Client: My target is an Asp/Glu/hydantoin racemase from Marasmiaceae: MSTIHILIINPNTTQSMTESLKSSISVPSDVTVDYFTAPQSEGGIASINSPSDAHLSATHCLPHLLPLLDEDKYDGFLVACYSEHPLVGILATEIQAKKRKKRAHVIGIFEASVLTALGLLSSYPPSLKAKWGIVSTGKIWEEALSTGVTNFLGTQTSPTTFAGVETTGLFRG

The starting binder is a 115-residue nanobody: EVQLVESGGGLVQAGESLRLSCAASGSTSSILESGWYRQPPGKQREGVAAIYGDTQTFYAESVKGRFAISKANAKNTVYLQMNSLRPEDTAVYYCKVIIGRKVYWGQGTQVTVSS

Computed backbone of the complex, before any changes:
Amino acid sequence: MSTIHILIINPNTTQSMTESLKSSISVPSDVTVDYFTAPQSEGGIASINSPSDAHLSATHCLPHLLPLLDEDKYDGFLVACYSEHPLVGILATEIQAKKRKKRAHVIGIFEASVLTALGLLSSYPPSLKAKWGIVSTGKIWEEALSTGVTNFLGTQTSPTTFAGVETTGLFRG
Amino acid sequence: EVQLVESGGGLVQAGESLRLSCAASGSTSSILESGWYRQPPGKQREGVAAIYGDTQTFYAESVKGRFAISKANAKNTVYLQMNSLRPEDTAVYYCKVIIGRKVYWGQGTQVTVSS
Repeated sequence: MSTIHILIINPNTTQSMTESLKSSISVPSDVTVDYFTAPQSEGGIASINSPSDAHLSATHCLPHLLPLLDEDKYDGFLVACYSEHPLVGILATEIQAKKRKKRAHVIGIFEASVLTALGLLSSYPPSLKAKWGIVSTGKIWEEALSTGVTNFLGTQTSPTTFAGVETTGLFRG
Repeated sequence: EVQLVESGGGLVQAGESLRLSCAASGSTSSILESGWYRQPPGKQREGVAAIYGDTQTFYAESVKGRFAISKANAKNTVYLQMNSLRPEDTAVYYCKVIIGRKVYWGQGTQVTVSS
């Protein structure tokens, strides 16, 4: 019997991105996962290609996610966006404001990946001066992802262990 | 029952400004989130600007720096200040609000920007 229930949130309207997540994710037997895809209703974002898209996808998704917060079903919410996404903060605020029987937590894939990278670096001897970085698709993301790292870590400048963002020149459309 | 009344649209020349208003009536609950969407001729409706709570604002890249969203809680009214208007800003503009757990849409107001 599952004791942990997670909602994975695709903030894009593109269902095939949600199907890719389903095919890529393996969970322990005591975890159940449901998936949310942003509805194709007015104002939806098919693919988040800029920080502005992320902002507008958040406003589009919010009214559809609020009832799911009210269900008191989920222990956690994972925002499946590889960049900083406003839904993480917004949903956390709404969960905190709600009288839920269960505590629930929100994190994004972006934030989880940064934490994982830092955790992996901590296992290396300091003498190696190991660094981590981000590989992304479009040039517009170089500054946005770098800023997202500094914002998440609470610094004014890039951390010395962060090697920066490299882009492939590909752009999701 | 919540009703939205949009106003402030019209015909202007490029470079001019307009202020759109969206007044919500019929509810004692506060607005959780509100925003403006637009549908350009022959295109899909797209988000323009939104405000979550009292102060957190979001903008489409194409309008950032030119448009400003705000609200007056005492009047349950949301505003969109549109400066430095361009012909590509021509569209029907729709107000959206979330009150309680429900989404409400306005009827739309035409904004036409001539060159």

Where does it sit?

Consultant: On a mostly helical surface. With each chain numbered sequentially, binder CDR2 covers target His55, Thr59, Pro86, Ile90 and Glu94, while CDR3 lies against target Leu62, Pro63, Leu66 and Asp70. All structures and binding outcomes here are computational estimates, not measurements.

Client: The first candidate is S34M. Binder Ser34, in CDR1, has no consistent target contact. Gain, loss, or wash?

Consultant: A predicted gain, so S34M enters the parent sequence, the best design so far. Met34 makes no consistent contact either, so the contacts don't explain the benefit.

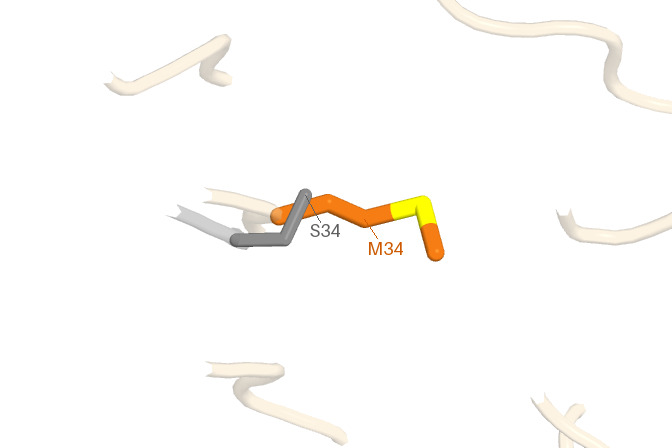
S34M is shown with the old side chain gray and the new one orange; target residues, blue in close-ups, are too distant to appear. The close-ups each come from a single predicted structure, whose polar contacts are dashed; the text goes by what most predictions agree on, which may be fewer bonds.

Client: Binder Phe58, in CDR2, rests against target His55, Thr59, Pro86 and Ile90. Does F58L improve on the parent sequence?

Consultant: No, predicted binding falls sharply, and no reliable bound arrangement emerges. Leucine is still hydrophobic, but probably cannot cover this patch as the broad, flat ring does.

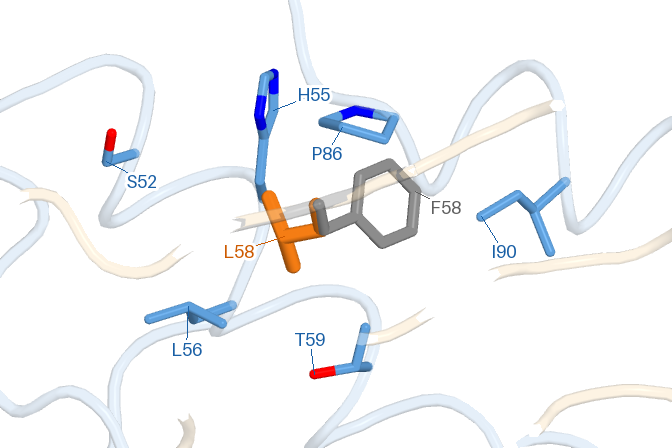
F58L is overlaid on the parent pose beside target His55, Thr59, Pro86 and Ile90.

Client: Binder Val103, in CDR3, touches target Pro63. Should V103W be avoided?

Consultant: Yes, modelled binding drops steeply, leaving the nanobody's placement uncertain. Tryptophan may be too bulky for the space beside that proline.

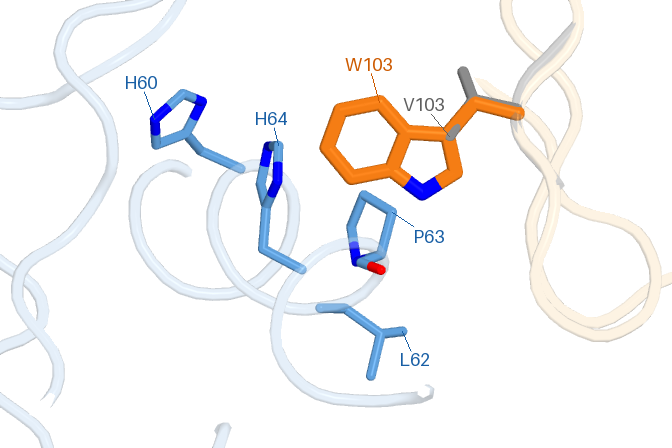
V103W is overlaid on the parent pose near target His60, Leu62, Pro63 and His64.

Client: Binder Ala50 touches target Thr59, binder Ile98 meets target Pro63, and binder Arg101 contacts target Pro67 and forms a salt bridge with Asp70. Would A50S+I98M+R101Y outcompete the parent sequence?

Consultant: No, it is expected to lose badly. With three mutations across CDR2 and CDR3 and no trustworthy complex, the blame cannot be assigned.

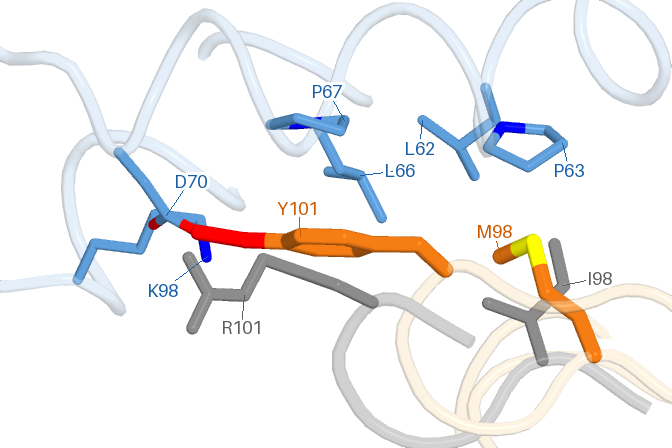
I98M and R101Y appear with target Leu62, Pro63, Leu66, Pro67 and Asp70.

Client: F58D+Y59R+I98E replaces binder Phe58 on its patch, binder Ile98 on target Pro63, and binder Tyr59, which grazes target Ser52 and Leu56. How does it stack up?

Consultant: Far behind the parent sequence in predicted binding, with no dependable placement. Putting charges against largely nonpolar surface is probably costly, though no single mutation is isolated.

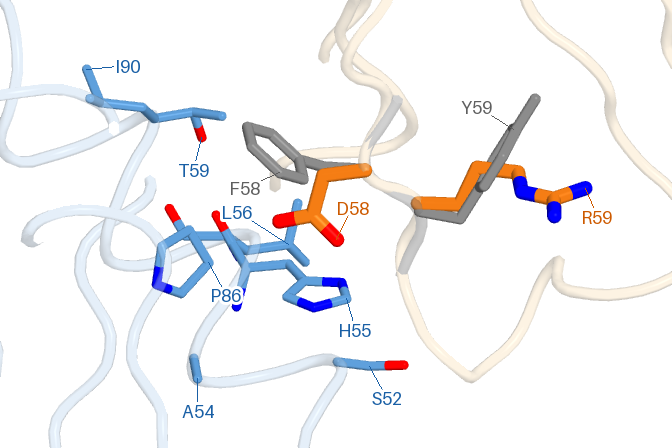
F58D and Y59R are overlaid on the parent pose near target Ser52, His55, Leu56, Pro86 and Ile90.

Client: A quick check on A50Q, where the binder's CDR2 alanine sits against target Thr59: gain, loss, or wash?

Consultant: A large predicted loss, without a convincing complex. Alanine's methyl group likely fits a tight space that cannot take a long, polar glutamine.

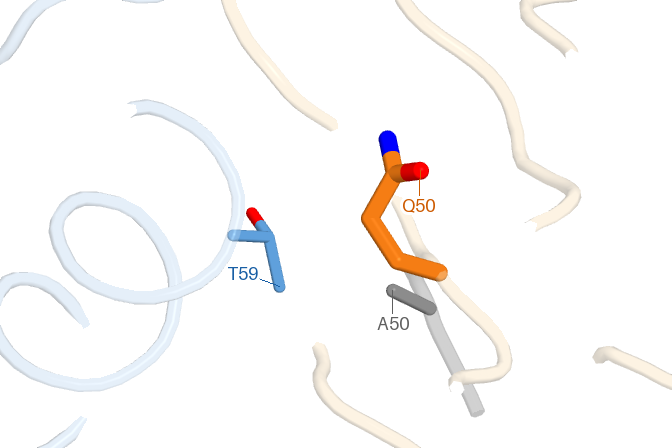
A50Q is shown beside target Thr59.

Client: F58T+K96S+G100Y changes the Phe58 ring and two CDR3 residues. Binder Lys96 hydrogen-bonds to the backbone of target Thr59, and binder Gly100 skims target Leu66. Is binding improved?

Consultant: No, computed binding is much weaker, and the new contacts cannot be trusted. Losing the ring is a plausible cause, given F58L, but the other mutations may contribute.

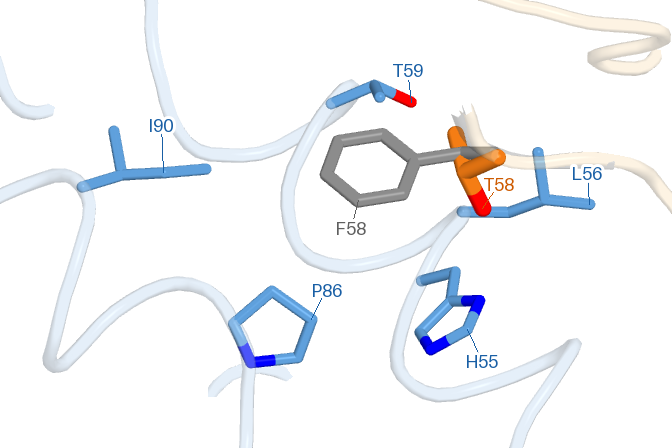
F58T is overlaid on the parent pose with target His55, Leu56, Thr59, Pro86 and Ile90.

Client: Binder Ile98, in CDR3, leans on target Pro63 alone in the parent sequence. Should I steer clear of I98L?

Consultant: No, it greatly boosts predicted binding and joins S34M in the parent sequence. Leu98 reaches target Leu62, Pro63 and Leu66. Binder Glu33 also gains a hydrogen bond to target Thr59, while binder Phe58 loses contact with that threonine. Leucine branches farther from the backbone than isoleucine, which probably fits this hydrophobic helix face better.

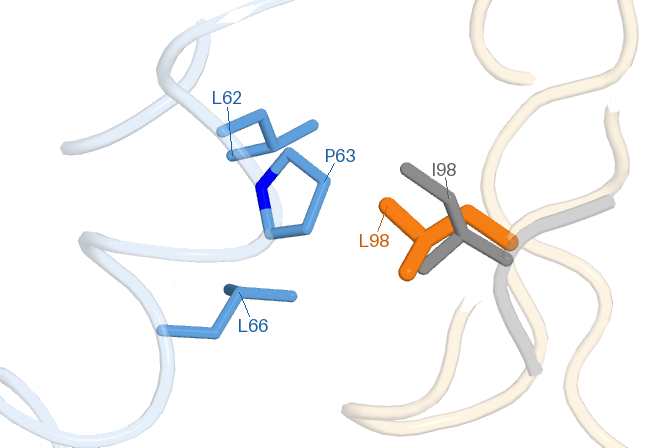
I98L is shown against target Leu62, Pro63 and Leu66.

Client: Binder Glu33, in CDR1, now both touches and hydrogen-bonds to target Thr59. Would E33L outcompete the parent sequence?

Consultant: Probably not; the predictions look evenly matched, so Glu33 stays. Leu33 keeps the contact without the hydrogen bond. Binder Leu32 picks up target Leu62 and binder Phe58 regains target Thr59, but binder Leu98 loses target Leu66. These shifts may cancel out.

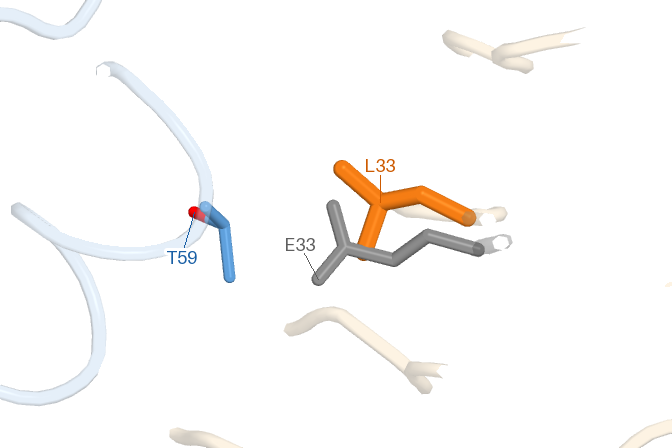
E33L appears next to target Thr59.

Client: Binder Phe58 covers target His55, Pro86 and Ile90, the backbone of binder Tyr59 hydrogen-bonds to target Ser52, and binder Gly100 brushes target Leu66. How does F58Y+Y59N+G100V compare?

Consultant: Far behind in modelled binding, with no clear docking arrangement. The added hydroxyl might crowd the ring's patch, or valine might strain a loop that needs glycine, but the three effects cannot be separated.

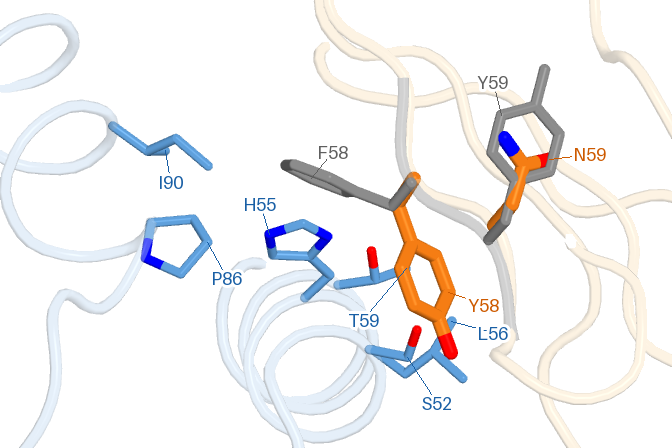
F58Y and Y59N are overlaid on the parent pose beside target Ser52, His55, Pro86 and Ile90.

Client: Binder Leu98 nestles against target Leu62, Pro63 and Leu66. Is L98F a gain, a loss, or a wash?

Consultant: A predicted loss. Phe98 touches the same three residues, so the contacts alone don't explain it. The rigid ring may fit less comfortably, suggesting that shape matters more here than hydrophobic bulk.

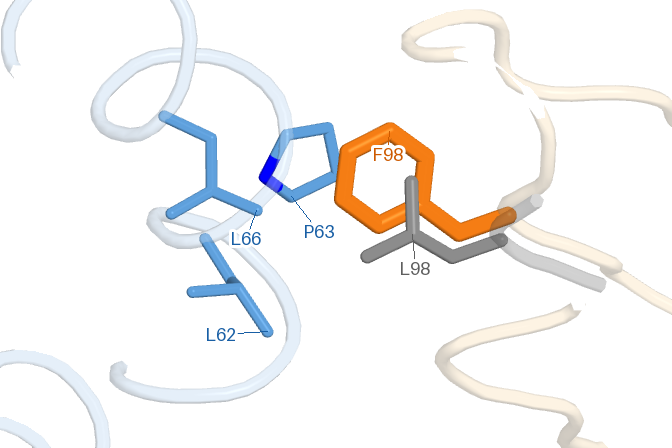
L98F appears with target Leu62, Pro63 and Leu66.

Client: Binder Thr57, in CDR2, makes no lasting contact with the target. Does T57K improve binding?

Consultant: No, predicted binding is on a par, and the parent sequence stands. Lys57 finds no steady partner either, so its charge presumably adds little.

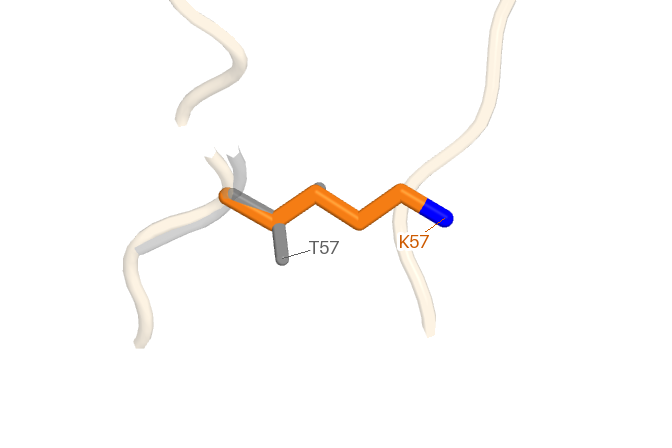
T57K is shown with no target residue near enough to draw.

Client: Binder Arg101 lies against target Pro67 and forms a salt bridge with target Asp70. Should R101K be avoided?

Consultant: Not necessarily; it is predicted to be neutral, though it isn't carried forward. Lys101 keeps the bridge and touches target Leu66, Pro67 and Asp70. One long, flexible side chain apparently substitutes for another.

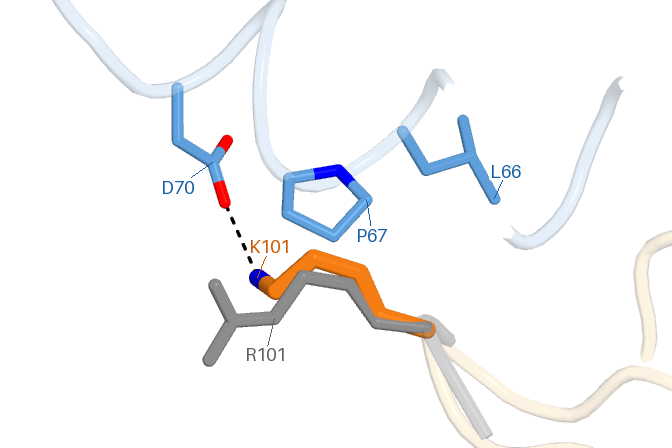
R101K is shown beside target Leu66, Pro67 and Asp70.

Client: Binder Tyr52, in CDR2, contacts target Leu62 and Ile90 and hydrogen-bonds to target Glu94. Y52P+F58I+R101S replaces it along with the binder's Phe58 ring and salt-bridging Arg101. Would that beat the parent sequence?

Consultant: No, it is expected to lose heavily, and no credible complex emerges. Removing two aromatic rings probably strips away much of CDR2's packing, and proline may distort the backbone, although individual effects are unresolved.

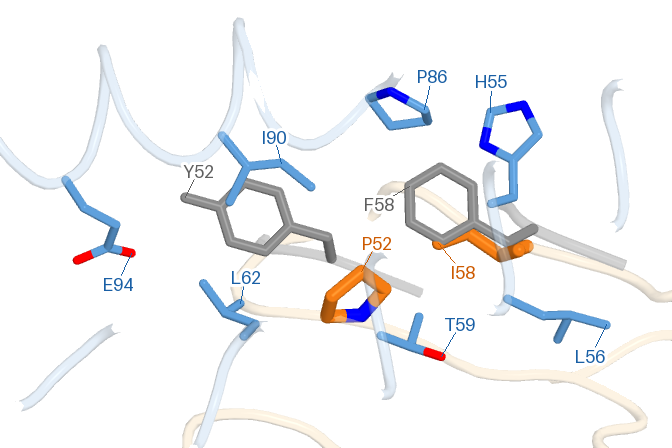
Y52P and F58I appear with target His55, Leu62, Pro86, Ile90 and Glu94.

Client: Binder Tyr59 hydrogen-bonds through its backbone to target Ser52. How does Y59F measure up?

Consultant: Roughly level in the predictions, so Tyr59 remains. Phe59 keeps the backbone bond, which needs no side-chain hydroxyl. Binder Leu32 loses contact with target Glu94, apparently at little cost.

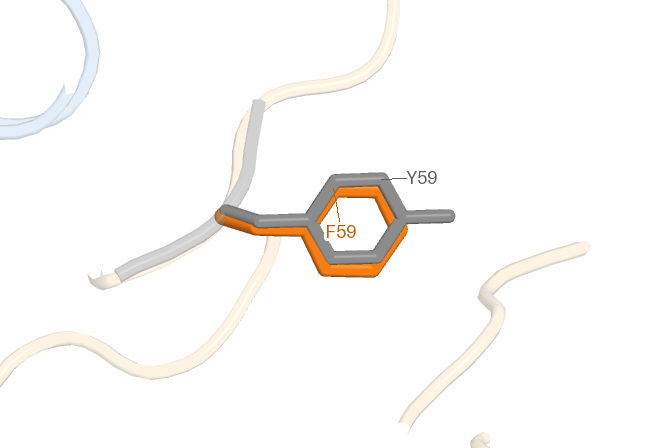
Y59F is shown without any target residue close enough to draw.

Client: Back to binder Arg101, touching target Pro67 and paired with target Asp70. R101T: gain, loss, or wash?

Consultant: A computed wash, and it isn't kept. Thr101 still touches the proline but gives up the salt bridge, which suggests that the bridge contributes little.

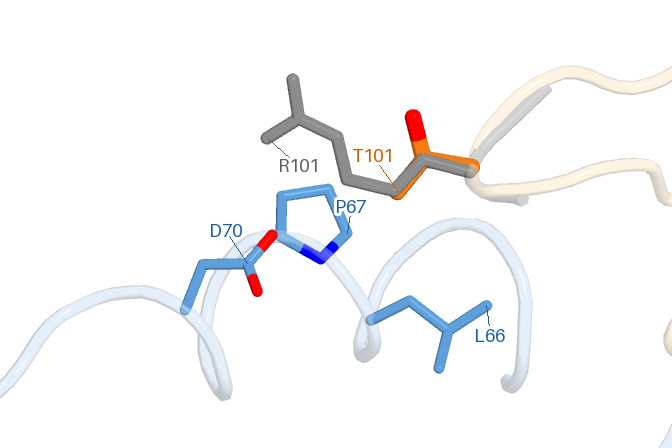
R101T appears near target Leu66, Pro67 and Asp70.

Client: From those same arginine contacts, does R101H improve on the parent sequence?

Consultant: No, expected binding is about equal, so Arg101 stays. His101 touches target Leu66 and Pro67 without a salt bridge. This position seems tolerant, perhaps because water weakens charge pairing there.

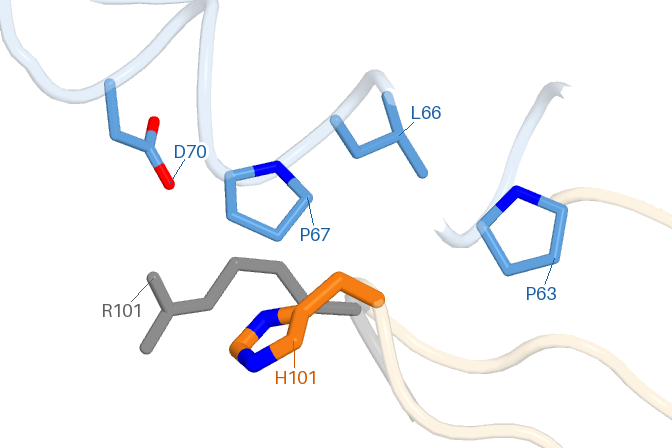
R101H is shown with target Pro63, Leu66, Pro67 and Asp70.

Client: In the binder's CDR1, Leu32 touches target Glu94. Binder Thr28, also in CDR1, and Gly53, in CDR2, have no regular contacts. Should T28I+L32I+G53R be avoided?

Consultant: No, it improves predicted binding and becomes the parent sequence. Binder Arg53 forms a salt bridge with target Glu94, and binder Tyr52 now packs against that glutamate too. Binder Ile32 only grazes target Leu62, Leu66 and Glu94, while binder Ile28 has no steady contact. The new charge pair is a plausible reason, but no candidate isolates it.

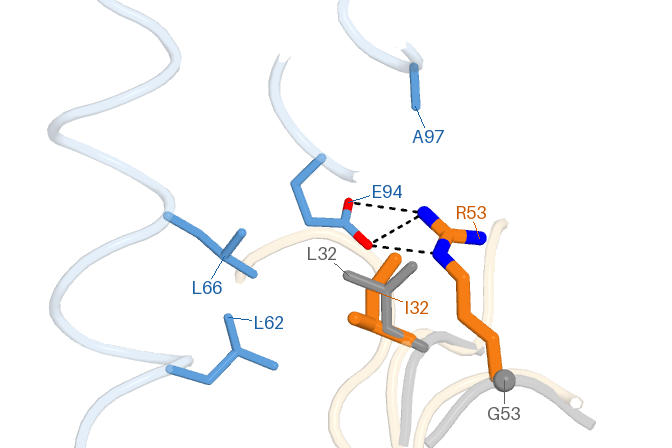
L32I and G53R appear with target Leu62, Leu66, Glu94 and Ala97.

Client: Which design comes out best overall?

Consultant: The one carrying T28I+L32I+S34M+G53R+I98L. It has a confidently modelled interface and is predicted to bind far better than the start: EVQLVESGGGLVQAGESLRLSCAASGSISSIIEMGWYRQPPGKQREGVAAIYRDTQTFYAESVKGRFAISKANAKNTVYLQMNSLRPEDTAVYYCKVLIGRKVYWGQGTQVTVSS

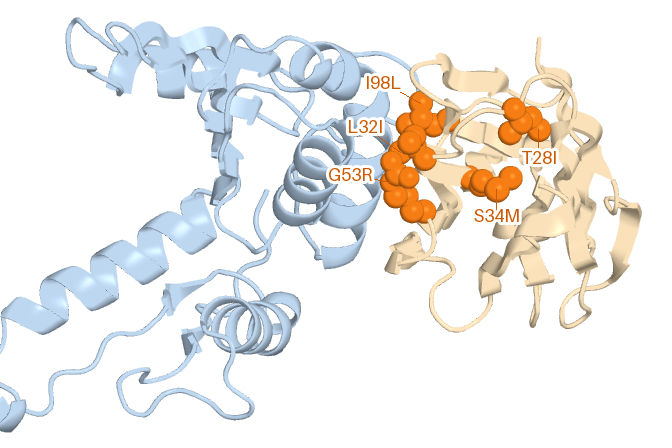
The whole final complex shows the target in pale blue, the binder in pale orange, and side chains that differ from the start as orange spheres.

Client: What does this target want from a binder?

Consultant: The predictions favor closely fitted hydrophobic side chains. At binder position 98, leucine suits target Leu62, Pro63 and Leu66 better than isoleucine or phenylalanine. At binder position 58, they favor phenylalanine over target His55, Pro86 and Ile90. Every candidate replacing it fares far worse, although only leucine appears alone. Compact side chains are preferred at binder Ala50 and Val103, facing target Thr59 and Pro63 respectively.

Around target Glu94, the favored design offers a hydrogen bond from binder Tyr52 and a positive charge from binder Arg53, though the evidence for both comes from combined mutations. Binder Met34 is favored for reasons the contacts don't reveal. Binder positions 33, 57, 59 and 101 tolerate their single substitutions, even where a hydrogen bond or salt bridge disappears.

The predictions argue against bulk at binder positions 50 and 103, against losing the Phe58 ring and, less directly, against placing charges on the hydrophobic patches.